User: A tyrosine sits on a loop at this site on Peptidase S1 from Leptolyngbya sp. FACHB-261. How does this 66-residue minibinder meet it?

Target: MLNSSDLGSSALAQSSAQENEPNVLFRNVSLSPGFRPDPSKLHGLSGGAITASTKAGKATTETGPCNGFVDDRPDHELTLSSAFNYLNLRVRSTGDTMLLVKGPGGSWCNDNAAATPTATTTNINPAISGRWLPGTYQVWIGSKQQGEYLPYVLEITQSPVPIQP

Starting binder: MKFKEIFLELMQKRIDKGELTIKDNEVLSIKVQKEEKEELAKMSDSEMKKFLEKKMEEQVQKIKNQ

Model: All structures and outcomes here are computed rather than measured, with each effect judged by comparing predicted interfaces. The tyrosine, target Y149, touches F3 and K4 on the binder's first helix. That helix also reaches target L25, F26 and L45, while the second runs past target H43 and V153.

User: What do V27→E and E36→N do in the second helix?

Model: Predicted binding is greatly improved, and this candidate becomes the running best. Binder V27 only grazes target P151, and E27, E36 and N36 have no lasting target contact. The pose shifts, and binder K4 gains a salt bridge to target D71 while some other contacts disappear. The benefit may be indirect, and neither substitution can be credited alone.

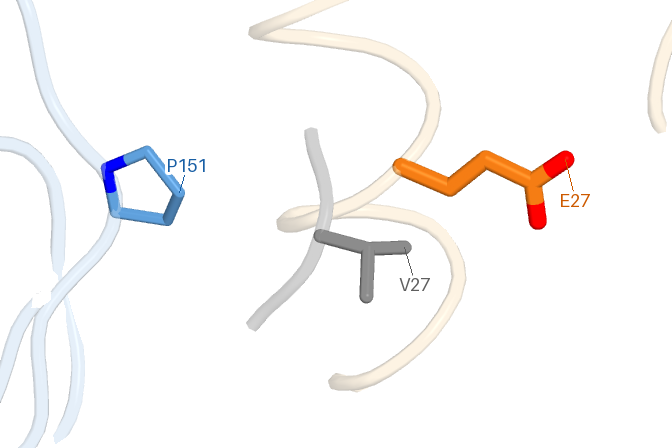
V27→E near target P151, with the old side chain gray, the new one orange and the target blue. The close-ups each come from a single predicted structure, whose polar contacts are dashed; only those that persist from model to model count as bonds in the text.

User: And K4→L with Q12→V in the first helix?

Model: This candidate is far less likely to bind, by the model, and is dropped. Binder K4 pairs with target D71 and D75 and hydrogen-bonds to the backbone of L45 and G47. Binder Q12 bonds to the target backbone at N23 and L25. Hydrocarbon side chains can do neither job, which may be why no reliable pose emerges.

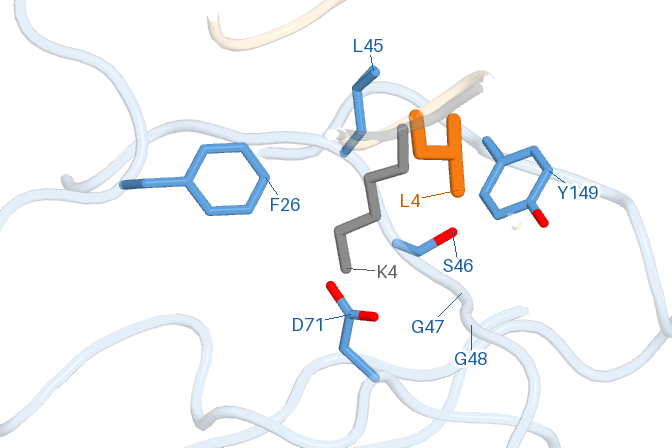
K4→L overlaid on the earlier pose, beside target L45, G47, D71 and Y149.

User: What about F3→Y and L8→E?

Model: Predicted binding is sharply reduced, so neither stays. Either ring at binder position 3 rests on target Y149, but E8 keeps only target F26, losing leucine's contact with L25. Target D71 also loses its bridge to binder K4 and lies near binder E5, suggesting charge repulsion.

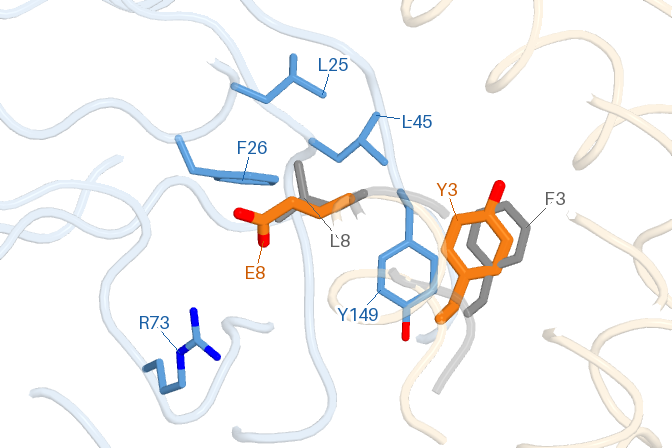
L8→E and F3→Y with target L25, F26 and Y149.

User: How does N25→F fare alone?

Model: By the model, it is more likely to bind, and it joins the running best. Binder N25, in the second helix, touches only target L25, whereas phenylalanine also covers G44 and L45. The larger ring probably fills this hydrophobic patch better.

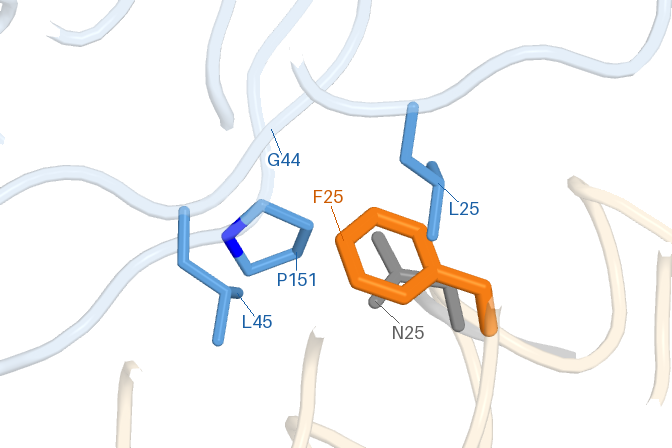
N25→F beside target L25, G44 and L45.

User: Suppose F25→Y comes with Q33→A?

Model: The pair greatly reduces predicted binding and is discarded. Binder Y25 trades packing on target L45 for a hydrogen bond to its backbone. Binder A33 still touches target Y149 but lacks glutamine's bond to that backbone. Either change could be responsible.

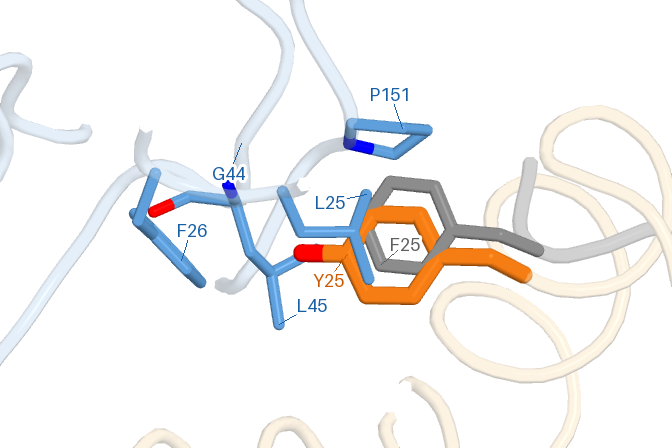
F25→Y among target L25, G44 and L45.

User: What happens with K4→H and Q12→S?

Model: Binding is less likely, by the model, and the running best stands. Binder H4 hydrogen-bonds to target L45 and D75, but lysine's salt bridges and its bond to target G47 vanish. Binder S12 merely brushes target L25, apparently too short to make glutamine's backbone bonds.

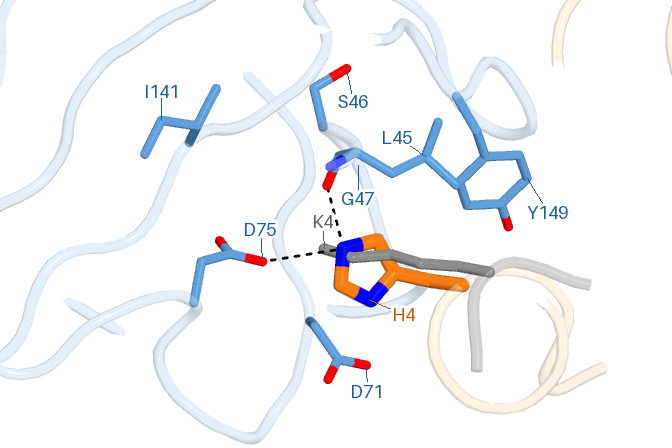
K4→H with target L45, G47, D71 and D75.

User: And L8→M, D16→N and Q59→K together?

Model: Predicted binding is improved, and all three carry forward. Binder L8 touches target L25 and L45 at this stage, and flexible methionine adds F26 and G44. Unlike the aspartate, binder N16 meets target P22 and hydrogen-bonds to N23. Position 59, in the binder's third helix, stays out of steady contact. The individual contributions are unresolved.

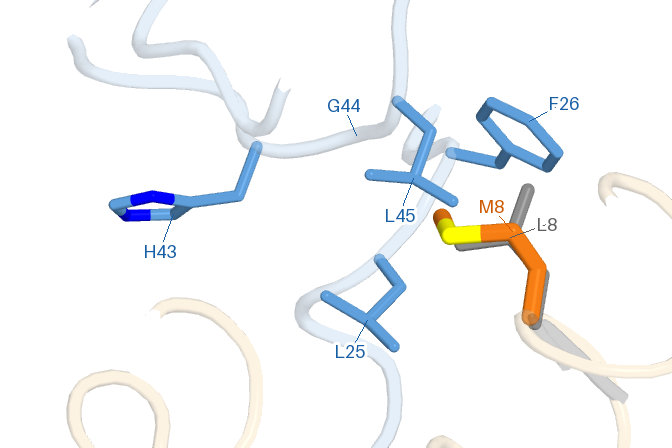
L8→M beside target L25, F26, G44 and L45.

User: What follows from F3→Q, M11→Q and E26→D?

Model: The model makes this candidate much less likely to bind, so it is set aside. Beforehand, binder F3 lies against target Y149, M11 skims target L25, and E26 rests on target P151. More polar or shorter side chains may weaken that packing, but the new pose is too uncertain to tell.

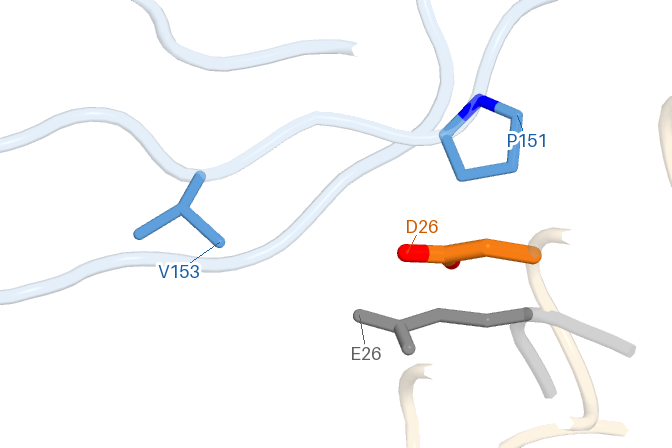
E26→D near target P151 and V153.

User: How about Q12→F with Q33→M?

Model: Predicted binding is reduced, and both glutamines remain. Binder F12 leans on target E21 and P22, replacing hydrogen bonds to the backbone of P22 and L25. Binder M33 still contacts target Y149 without bonding to its backbone. Nonpolar contact seems a poor exchange for those bonds.

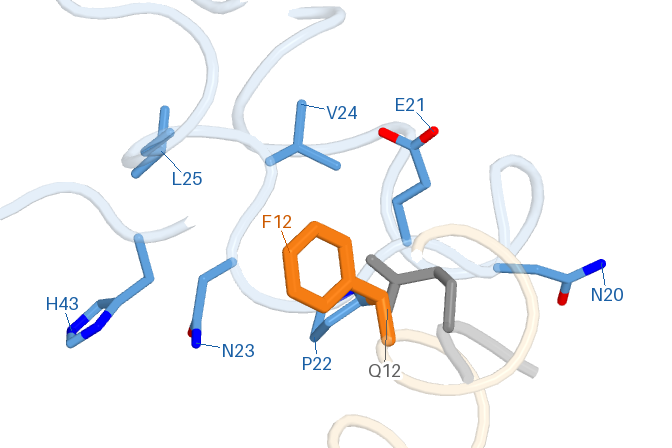
Q12→F along target E21, P22, N23 and L25.

User: What does F3→L do by itself?

Model: It makes binding less likely, by the model, and is not kept. Both side chains touch target Y149, so the contacts alone do not explain it. A flat aromatic ring may fit the tyrosine better than branched leucine does.

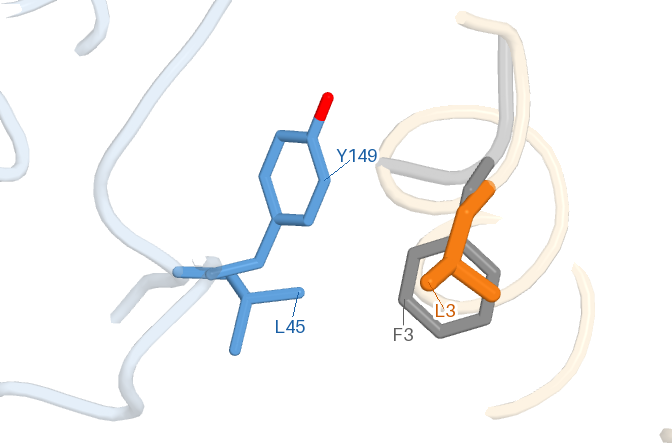
F3→L beside target L45 and Y149.

User: And E5→Q with I15→V?

Model: Predicted binding is essentially unchanged, so the running best holds. Binder Q5 loses glutamate's salt bridge to target R73, and V15 only skims target V24 and L25, where isoleucine sits snugly. Neither interaction appears critical here.

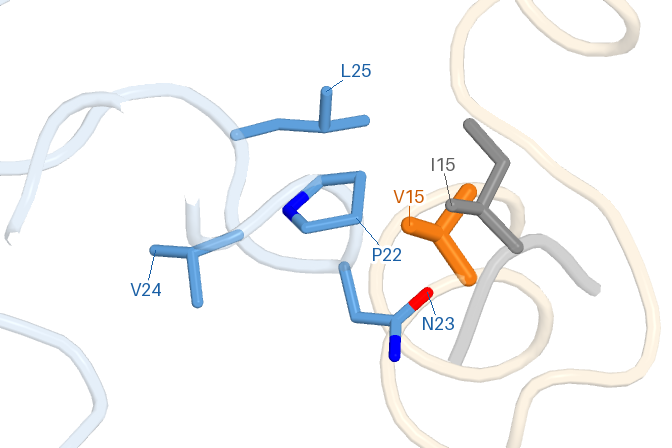
I15→V near target P22, V24 and L25.

User: What about M8→K and S29→A?

Model: This candidate is more likely to bind, by the model, and becomes the running best. Of methionine's contacts, binder K8 retains only target F26, while position 29 lightly touches target L45 and P151 either way. Target N23 gains a backbone bond from binder Q12 and packing from I15 and I22, but loses its bond to binder N16. That rearrangement may help, though the contacts give no clear cause.

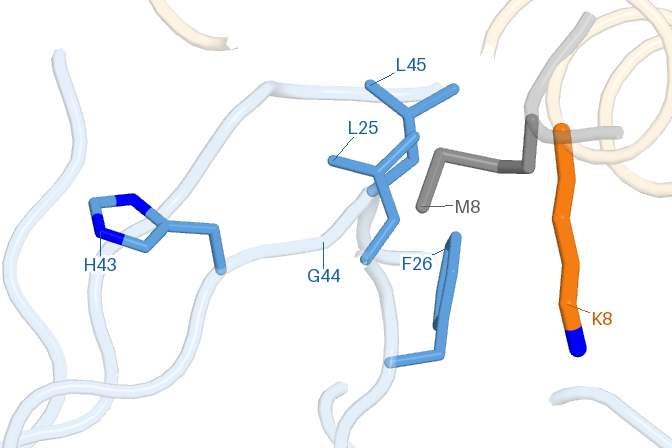
M8→K with target L25, F26, G44 and L45.

User: What if F25→N and E27→V restore those starting residues?

Model: Predicted binding is greatly reduced, so F25 and E27 stay. Binder N25 loses the ring's hold on target L25, G44 and L45, and position 27 has no stable contact either way. This fits the earlier gain from phenylalanine, although valine may contribute.

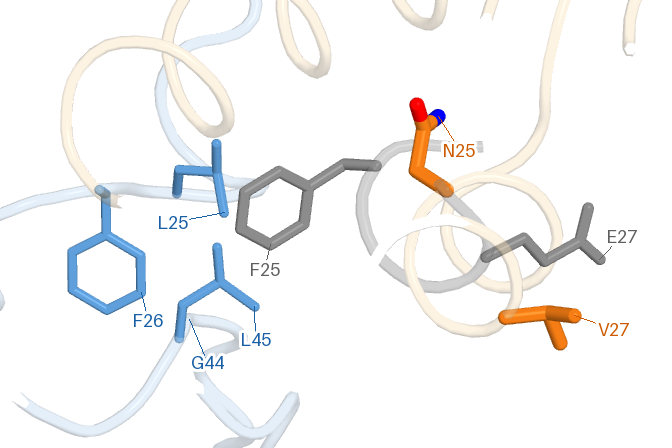
F25→N and E27→V with target L25, G44 and L45.

User: How do K8→Y, Q12→T and I15→S fare?

Model: By the model, binding is far less likely, and none is retained. Binder Y8 still touches target F26, but T12 and S15 let go of target N23 and L25. The pose shifts, taking binder F25 off target G44 and L45. The shorter side chains may leave the first helix poorly anchored.

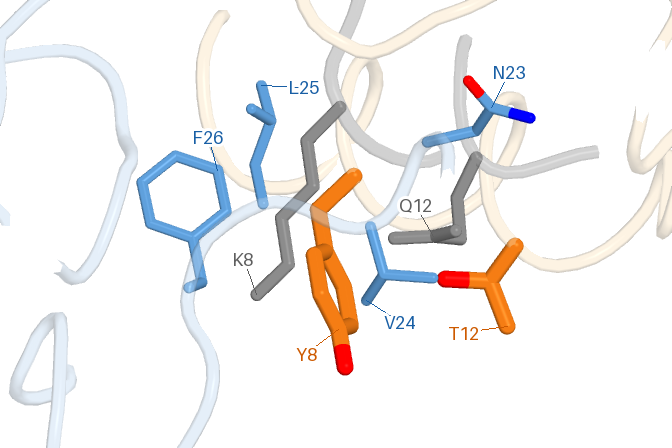
K8→Y and Q12→T beside target N23, L25 and F26.

User: And F25→D alone?

Model: This substitution strongly reduces predicted binding and is rejected. Binder D25 touches target L25 but no longer G44 or L45. A small, charged side chain probably suits this leucine-lined patch poorly.

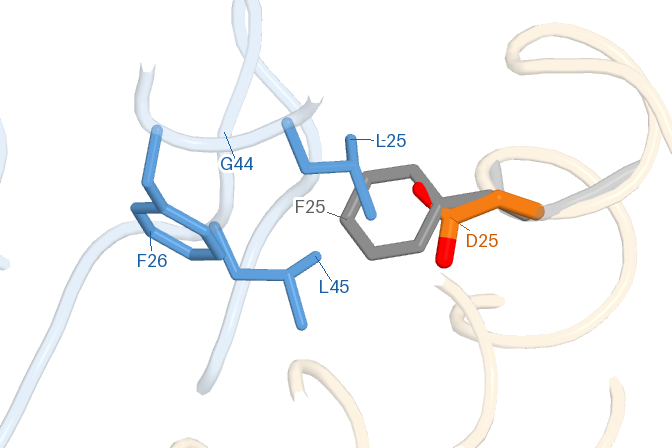
F25→D among target L25, G44 and L45.

User: What comes of Q12→F, F25→L and Q33→I?

Model: The candidate is much less likely to bind, by the model, and is not adopted. It has no dependable pose. The substitutions remove both glutamines that bond to the target backbone and the ring that covers target G44 and L45, so the blame cannot be divided.

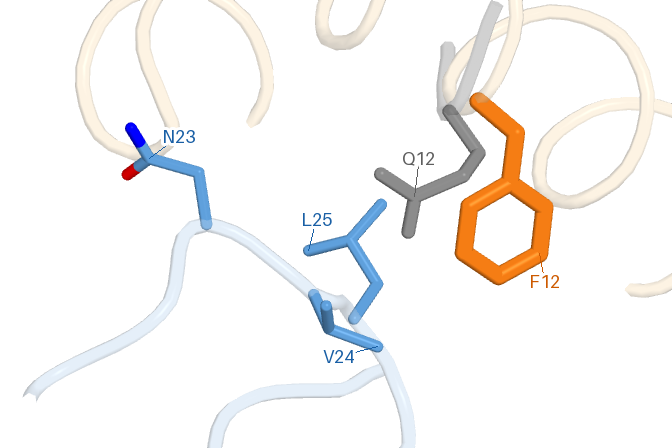
Q12→F overlaid on the earlier pose, beside target N23, V24 and L25.

User: Which design is best overall?

Model: The one carrying L8→K, D16→N, N25→F, V27→E, S29→A, E36→N and Q59→K. Its predicted binding is greatly improved over the start, and its interface is modelled with confidence.

Final binder: MKFKEIFKELMQKRINKGELTIKDFEELAIKVQKENKEELAKMSDSEMKKFLEKKMEEKVQKIKNQ

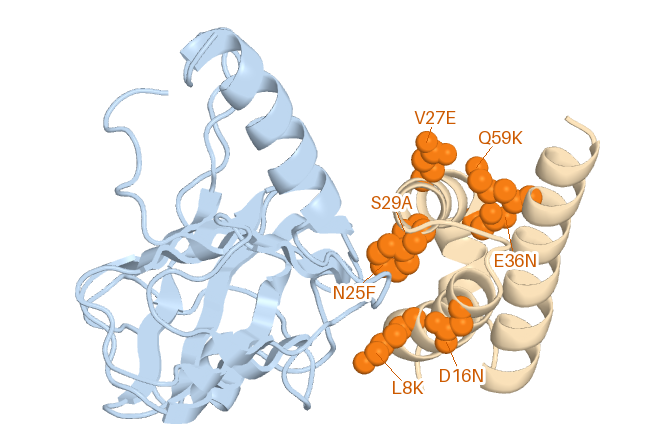
The final complex, with the target pale blue, the binder pale orange and side chains that differ from the start as orange spheres.

User: What does this target want from a binder?

Model: The predictions favor phenylalanine at binder position 25, over target L25, G44 and L45, and at position 3, against target Y149. Single substitutions support both. They also favor lysine at binder position 4, pairing with target D71 and D75, and glutamines at 12 and 33, bonding to the target backbone at N23, L25 and Y149, though that evidence comes from combined substitutions.

Binder position 8 accommodates methionine or lysine beside target F26, and positions 5 and 15 tolerate conservative changes. The predictions argue against small polar or acidic residues at binder position 25, losing the ring at 3, and shorter or nonpolar replacements at 4, 12 and 33.